User: A phenylalanine on one of the target's strands is the only aromatic residue in this site. How does the nanobody sit around it?

The target is the bacterial UPF0235 protein MAA8898_03561: MTLPDLSDLATPGTTFDVRVTPKAARNEIRRDATGLRVSVTTVPEGGKATAAVIKLLAKAIGVPKSRIDLVRGETSRDKVFRITD

The starting nanobody is: QVQLQESGGGLVQAGGSLRLSCAAAGRIPSNYSMGWFRQAPGKEREFVGTMYLPSDYTYYADSVKGRFIISRDNAKNTVYLQMNSLKPEDTAVYYCAALSGLHISESYAEYWGQGTQVTVSS

The two are predicted to dock like this:
């Protein structure tokens, strides 16, 4: 699995939008002309999809999972994350 | 304090092109985005496109994808919106904004320009 280089988001305090697709055929991140999109095979219920998204983002950004907070969109496909100290 | 000023609006026939400029006075923080929004008469202001400054990555609303291109000139501290294949539905006041982070929602906009009118005749 090849993830895009998202290290440009790594600065502490940076917030960014993500469009999430749960129950996808594969885990992937796409960065294209319509935005930053994350697909996860995980179901959306119980926060499981969000946890899977954070795992992929952590790898692509190059930060530990503990430095990525969900700040908006807990129950929405349109989420906002923040990189913490 | 950052001040933003748009220019380049005007009247253009459908199918034509127009380039808007957004000149920034003052320093925009490096982890910000420069975005374009528009408001047609009687409608809510809507997202058009944004450029994330650290990497020049750009995102666009579905309605303009493939027709509009955001670029910048760092020497002039200016961001551009190249609008191609214009349609009457693109008629609006266009605003540039500086957003904290990589966002498409205007709720993250900290600085706004005054707006420039674009009118596309059929």
């Amino acid at each position: 699995m090849t993830l895009p280089d998202l290290s440009d988001l790594a600065t502490p305090g940076t917030t960014f939008d993500v469009r999430v697709t749960p129950k996808a055929a594969r885990n992937e991140i796409r960065r294209d002309a319509t935005g930053l999109r994350v697909s996860v095979t995980t179901v959306p219920e119980g926060g499981k999809a969000t946890a899977a998204v954070i795992k992929l983002l952590a790898k692509a950004i190059g930060v530990p999972k503990s430095r990525i907070d969900l700040v908006r969109g807990e129950t929405s496909r349109d989420k906002v994350f923040r990189i913490t100290d | 304090q950052v001040q933003l000023q748009e220019s380049g609006g005007g009247l253009v026939q459908a199918g034509g092109s127009l380039r808007l400029s957004c000149a920034a006075a003052g320093r925009i923080p490096s982890n910000y985005s420069m975005g374009w929004f528009r408001q047609a008469p009687g409608k809510e202001r809507e997202f058009v496109g944004t450029m994330y400054l650290p990497s020049d990555y750009t995102y666009y609303a579905d309605s303009v994808k493939g027709r509009f291109i955001i670029s910048r000139d760092n020497a002039k501290n200016t961001v551009y919106l190249q609008m191609n294949s214009l349609k009457p539905e693109d008629t609006a006041v266009y605003y540039c904004a500086a957003l904290s982070g990589l966002h498409i929602s205007e709720s993250y906009a900290e600085y706004w320009g005054q707006g420039t009118q674009v009118t596309v005749s059929s």

Reply: That residue is Phe16, with numbering sequential along each chain rather than by an antibody scheme. The binder's CDR3 runs along it, hydrogen bonding to the target's Thr15 and Asp17. CDR2 reaches from the target's helical Asp8 and Leu9 to its Arg31–Gly35 stretch. All structures and outcomes here are computed, not measured, with each effect resting on how a prediction model scores the interface.

User: What does P54K+S107E do to the binder?

Reply: The modelled interface deteriorates. Pro54 in CDR2 only grazes the target's Asp8, as Ser107 in CDR3 does the target's Arg72. The new charges look complementary, but the variant has no reliable pose to explain the result.

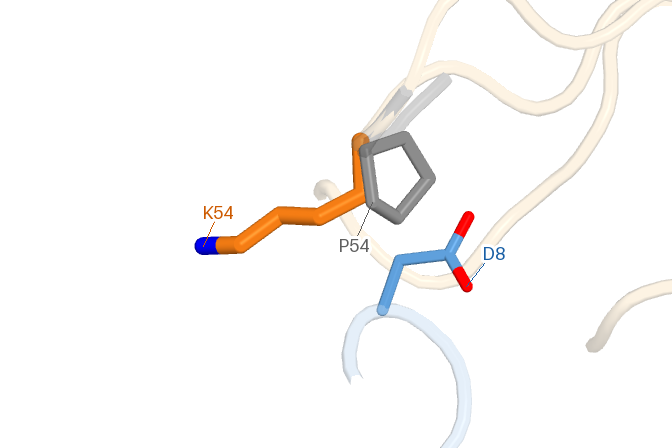
P54K near target Asp8, overlaid on the parent's pose, with the old side chain gray, the new one orange and target residues blue. Dashes in these pictures mark polar contacts in a single prediction; the text goes by what most predictions agree on, which may be fewer bonds.

User: And Y52K+Y108A?

Reply: This variant is inferior by the score. Tyr52 in CDR2 lies against the target's Asp8 and Leu9 and hydrogen bonds to the Asp8 backbone, while Tyr108 in CDR3 rests on target Val80. Losing both rings may remove useful packing, though the new placement is uncertain.

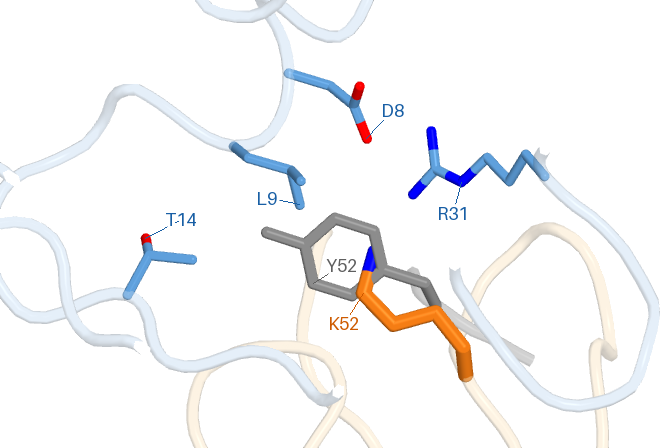
Y52K with target Asp8, Leu9, Thr14 and Arg31.

User: What about S55T+Y59F, in CDR2?

Reply: It comes out behind in the prediction. Ser55 hydrogen bonds to the target's Asp8, and Tyr59 covers target Asp32, Thr34 and Gly35. Adding one methyl and removing one hydroxyl are modest changes, yet no dependable pose emerges, and the cause is unclear.

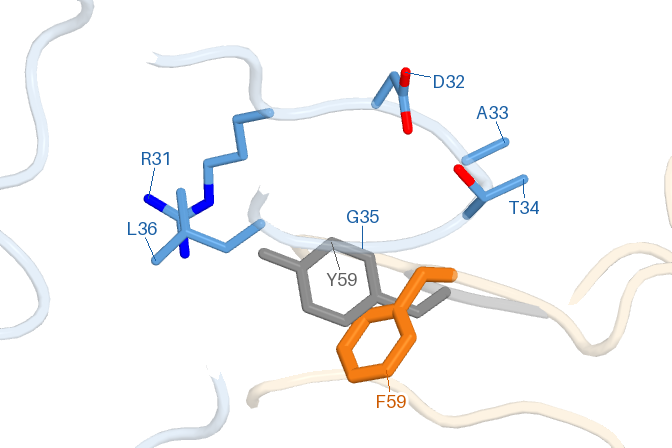
Y59F overlaid on the parent's pose, beside target Arg31 to Leu36.

User: How does Y52F+D56G fare?

Reply: The modelled interface improves greatly, and this becomes the parent sequence. Phe52 gives up the hydrogen bond to the target's Asp8 backbone, but keeps its packing against Asp8 and Leu9 and adds target Thr14. A nonpolar ring may suit that patch better. Position 56 has no consistent target contact before or after, although glycine could relax CDR2, so the credit cannot be divided.

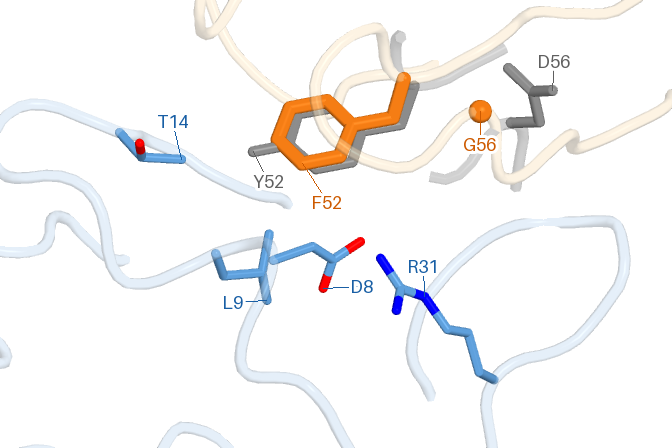
Y52F+D56G with target Asp8, Leu9, Thr14 and Arg31.

User: What happens with Y57A+L102P?

Reply: The variant falls far behind in the prediction, with no trustworthy pose. Tyr57 in CDR2 lies against the target's Arg31 and bonds to its backbone. Leu102 in CDR3 touches target Leu9 and Phe16 and pairs backbone to backbone with Thr15 and Asp17. Alanine removes the ring, and proline lacks an amide hydrogen for such pairing, so either could be responsible.

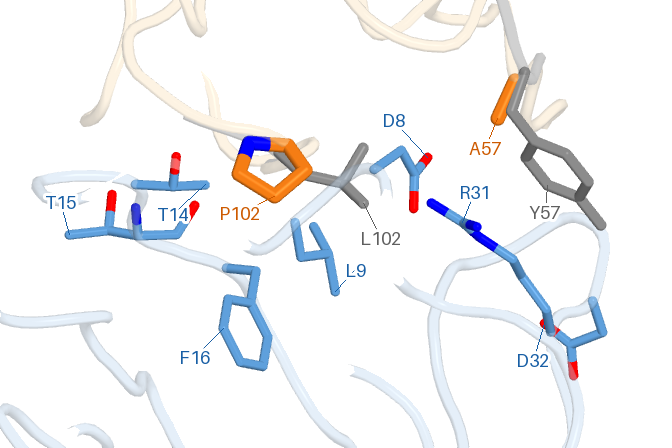
Y57A+L102P overlaid on the parent's pose, near target Leu9, Thr15, Phe16 and Arg31.

User: And S100E+S107E, in CDR3?

Reply: This one is superior by the score, and both replacements carry forward. Where Ser107 hardly reaches the target's Arg72, the longer, negative Glu107 forms a salt bridge. Glu100 turns a faint contact with target Thr15 into a backbone hydrogen bond, while the binder's Leu102 loses its packing against target Phe16. The bridge is a plausible source of the gain, but is not isolated.

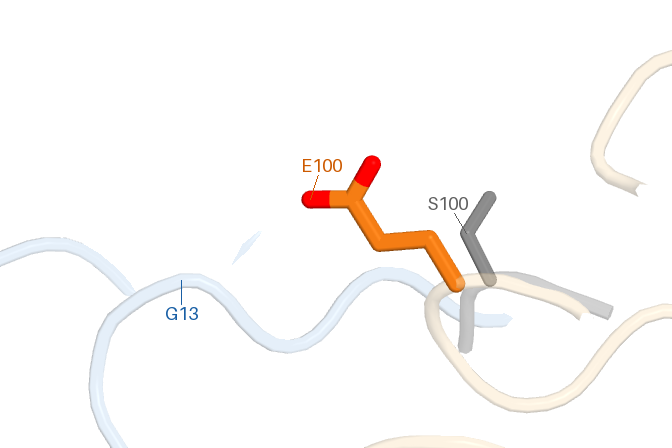
S100E near target Gly13.

User: What does G101L+H103Y do?

Reply: The modelled interface deteriorates sharply. In CDR3, Gly101 just brushes the target's Thr15, while His103 hydrogen bonds to target Thr15 and Asp17 and sits against Phe16. Larger side chains may crowd the strand or disrupt those bonds, but the variant's placement is too uncertain to tell.

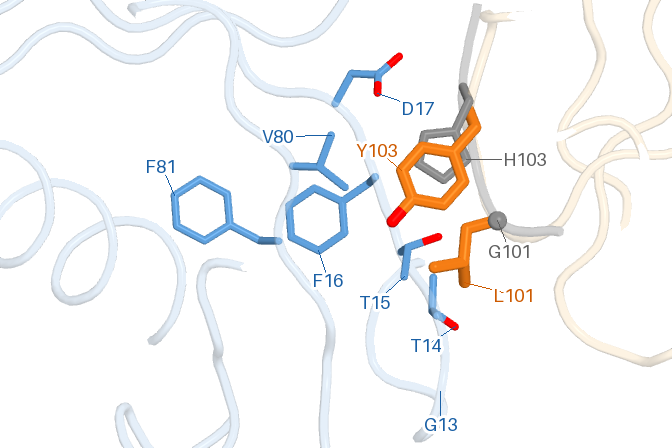
G101L+H103Y overlaid on the parent's pose, along target Gly13 to Asp17.

User: How about Y59D+Y108R?

Reply: It is far inferior by the score, and no clear pose forms. In the parent sequence, Tyr59 hydrogen bonds to the target's Arg31 and rests on Gly35, while Tyr108 skims target Arg72 and Val80. Aspartate offers less packing surface, and the new arginine could repel Arg72.

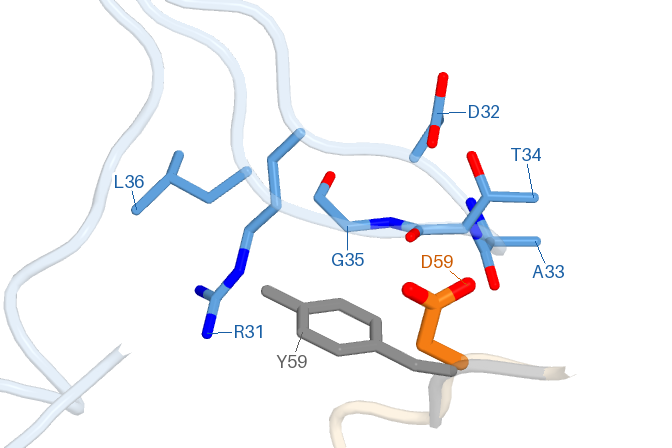
Y59D overlaid on the parent's pose, beside target Arg31 to Leu36.

User: And F52Y+G101I?

Reply: The prediction puts it far behind, without a settled pose. Tyrosine returns a hydroxyl to the ring lying on the target's Asp8, Leu9 and Thr14, and isoleucine adds bulk near target Thr15. The starting design docks with Tyr52, which casts some suspicion on Ile101.

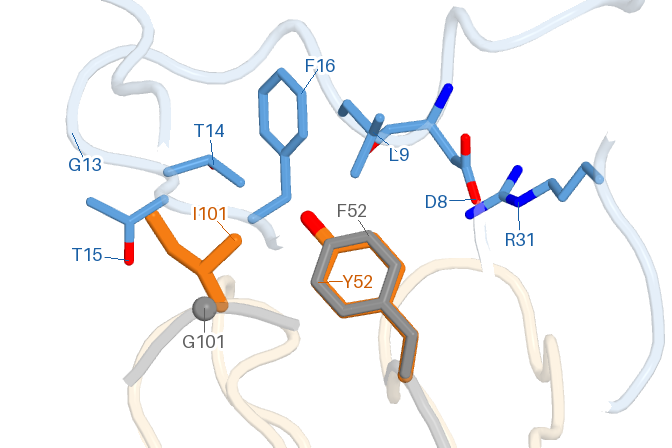
F52Y+G101I overlaid on the parent's pose, near target Asp8, Leu9, Thr14 and Thr15.

User: What about Y57L+G101T?

Reply: The modelled interface deteriorates greatly. Leucine replaces the flat ring lying against the target's Arg31, and threonine adds a branched side chain near target Thr15. With no reliable pose, lost packing and crowding both remain possible.

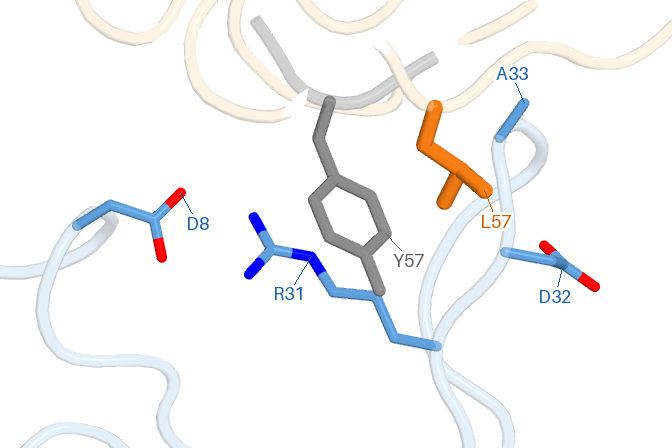
Y57L with target Asp8, Arg31, Asp32 and Ala33.

User: And Y57L+G101K?

Reply: This too comes out far behind, its placement unresolved. A long, charged side chain near the target's Thr15 does not rescue the design. Both variants lose the Tyr57 ring on target Arg31, so neither isolates the role of Gly101.

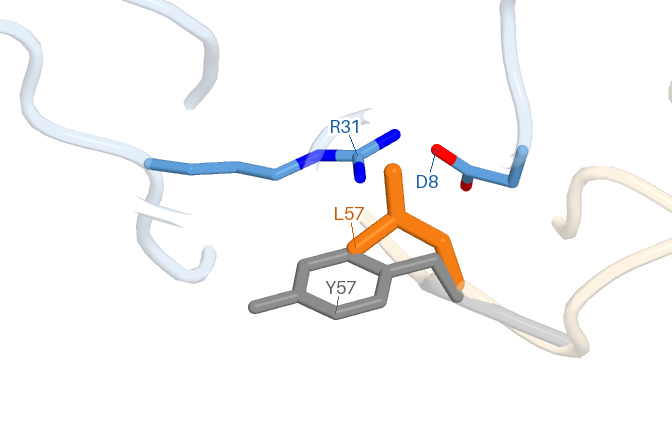
Y57L overlaid on the parent's pose, near target Asp8 and Arg31.

User: What does L102A+E107Q do?

Reply: By the score it is far inferior. Ala102 touches the target's Phe16 and keeps the backbone bond to Thr15, but loses the one to Asp17. Neutral Gln107 makes a hydrogen bond to target Arg72 in place of the salt bridge. The binder's Glu100 and His103 each lose a bond to Thr15, and its framework Lys65 leaves target Ala33, suggesting a general loosening.

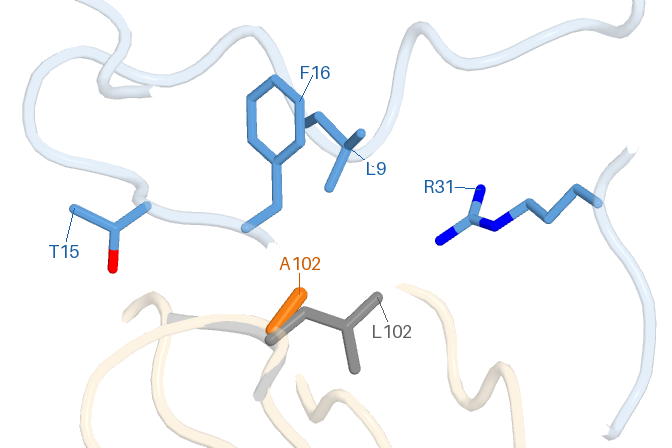
L102A with target Leu9, Thr15, Phe16 and Arg31.

User: How does N31F+F52L fare?

Reply: The modelled interface deteriorates markedly, leaving no convincing pose. The binder's Asn31, in CDR1, only skirts target Pro12, Gly13 and Thr14, where a ring may not fit. Leucine at 52 stays hydrophobic but may cover target Asp8, Leu9 and Thr14 less well.

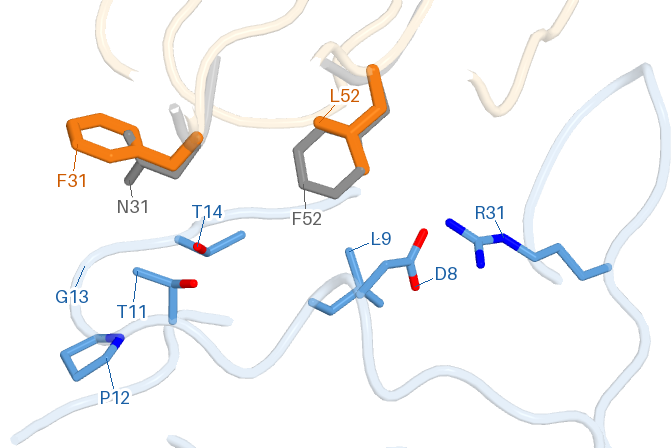
N31F+F52L overlaid on the parent's pose, near target Asp8, Leu9 and Thr11 to Thr14.

User: And F52S+E100Y?

Reply: It trails far behind in the prediction and cannot be placed reliably. Serine is probably too small to replace Phe52 against the target's Leu9 and Thr14. Glu100 bonds to target Thr15 through its backbone, which tyrosine could also do, though the ring might disturb CDR3.

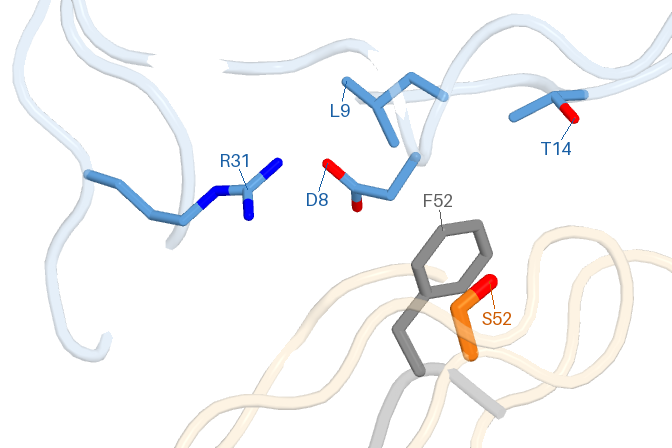
F52S with target Asp8, Leu9, Thr14 and Arg31.

User: What about F52V+L102N?

Reply: The variant is far inferior by the score, and its pose is uncertain. Valine shortens the side chain facing the target's Leu9, while asparagine makes the residue paired with target Thr15 and Asp17 polar. Both plausibly weaken the hydrophobic middle of the interface.

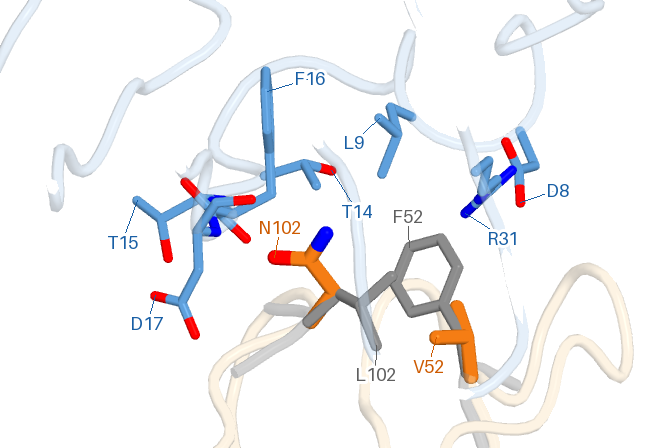
F52V+L102N overlaid on the parent's pose, near target Asp8, Leu9 and Thr14 to Asp17.

User: And P54K+E107D?

Reply: The modelled interface is essentially unchanged, and the parent sequence stays. Lys54 reaches further than proline, lying against the target's Asp8 and hydrogen bonding to Thr11. The shorter Asp107 loses the salt bridge and scarcely meets target Arg72. A gain and a loss may be cancelling.

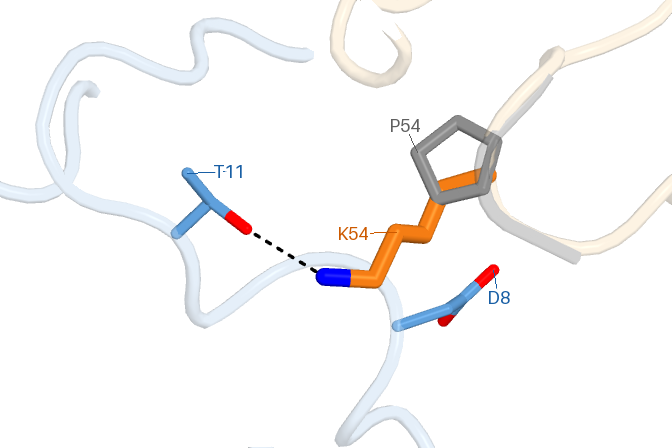
P54K with target Asp8 and Thr11.

User: What happens with P54K+I104R?

Reply: It comes out far ahead in the prediction and becomes the parent sequence. Lys54 again meets the target's Asp8 and Thr11, this time with Glu107 retained. Arg104 in CDR3 keeps isoleucine's backbone bond to target Asp17, and its charge may suit that acidic neighbour, although no salt bridge appears. The binder's Tyr57 gains a bond to the target's Gly35 backbone, and Leu102 regains Phe16. Lys54 also occurs in the first variant, which falls behind, so its value may depend on the surrounding sequence.

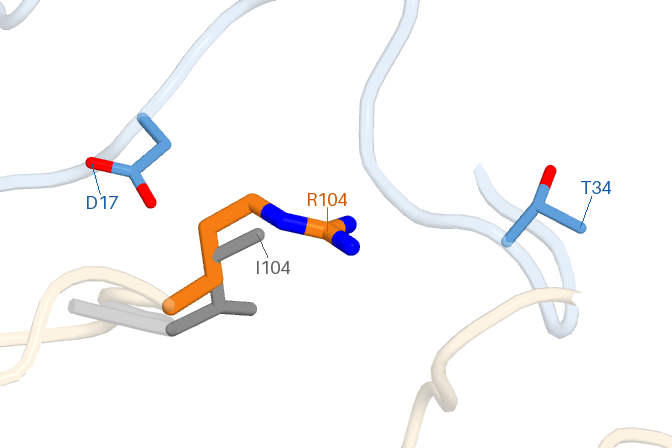
I104R with target Asp17 and Thr34.

User: And Y59D+S105A?

Reply: The modelled interface deteriorates greatly. Asp59 touches the same target residues as tyrosine, Ala33, Thr34 and Gly35, and position 105 in CDR3 stays marginal to target Asp17. The binder's Arg104 gains a bond to the target's Thr34 backbone, but Lys54 loses target Thr11 and Lys65 loses Ala33. The binder may shift slightly, though the local contacts do not explain so large a drop.

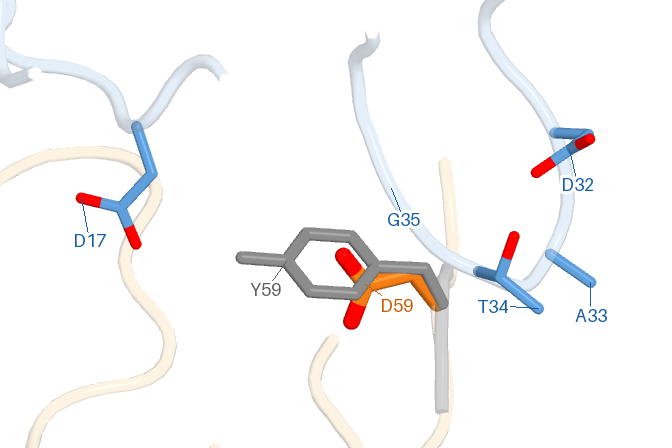
Y59D with target Asp17 and Asp32 to Gly35.

User: Which design is best overall, and what does this target want?

Reply: The best carries Y52F+P54K+D56G+S100E+I104R+S107E. It is far superior to the start by the score, with a confidently predicted interface.

Its sequence is: QVQLQESGGGLVQAGGSLRLSCAAAGRIPSNYSMGWFRQAPGKEREFVGTMFLKSGYTYYADSVKGRFIISRDNAKNTVYLQMNSLKPEDTAVYYCAALEGLHRSEEYAEYWGQGTQVTVSS

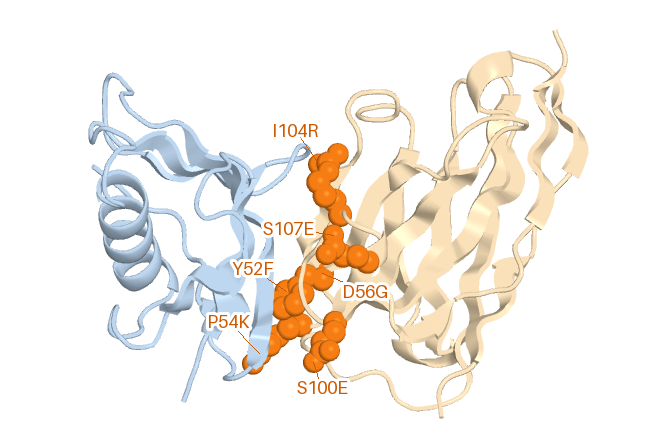
The final complex, with the target pale blue, the binder pale orange and side chains that differ from the start as orange spheres.

The predictions favor a CDR3 whose backbone, at positions 100, 102 and 104, bonds to the target's Thr15–Asp17 strand. Leu102 supplies a hydrophobic side chain against target Phe16, and His103 bonds to Thr15 and Asp17. Position 107 appears to need both the charge and the reach of glutamate for target Arg72, which Tyr108 also hydrogen bonds.

In CDR2, they favor a nonpolar aromatic ring at 52 against the target's Asp8, Leu9 and Thr14, lysine at 54 reaching Thr11, and serine at 55 bonding to Asp8. Tyrosines at 57 and 59 cover the target's Arg31–Gly35 stretch, supported by framework Tyr60 and Lys65 at target Ala33.

They disfavor variants that remove the rings at 52 or 57, put aspartate at 59, enlarge Gly101, or make Leu102 small, polar or proline. Because every replacement comes paired with another, these preferences are inferences, and whether any design really binds remains unknown.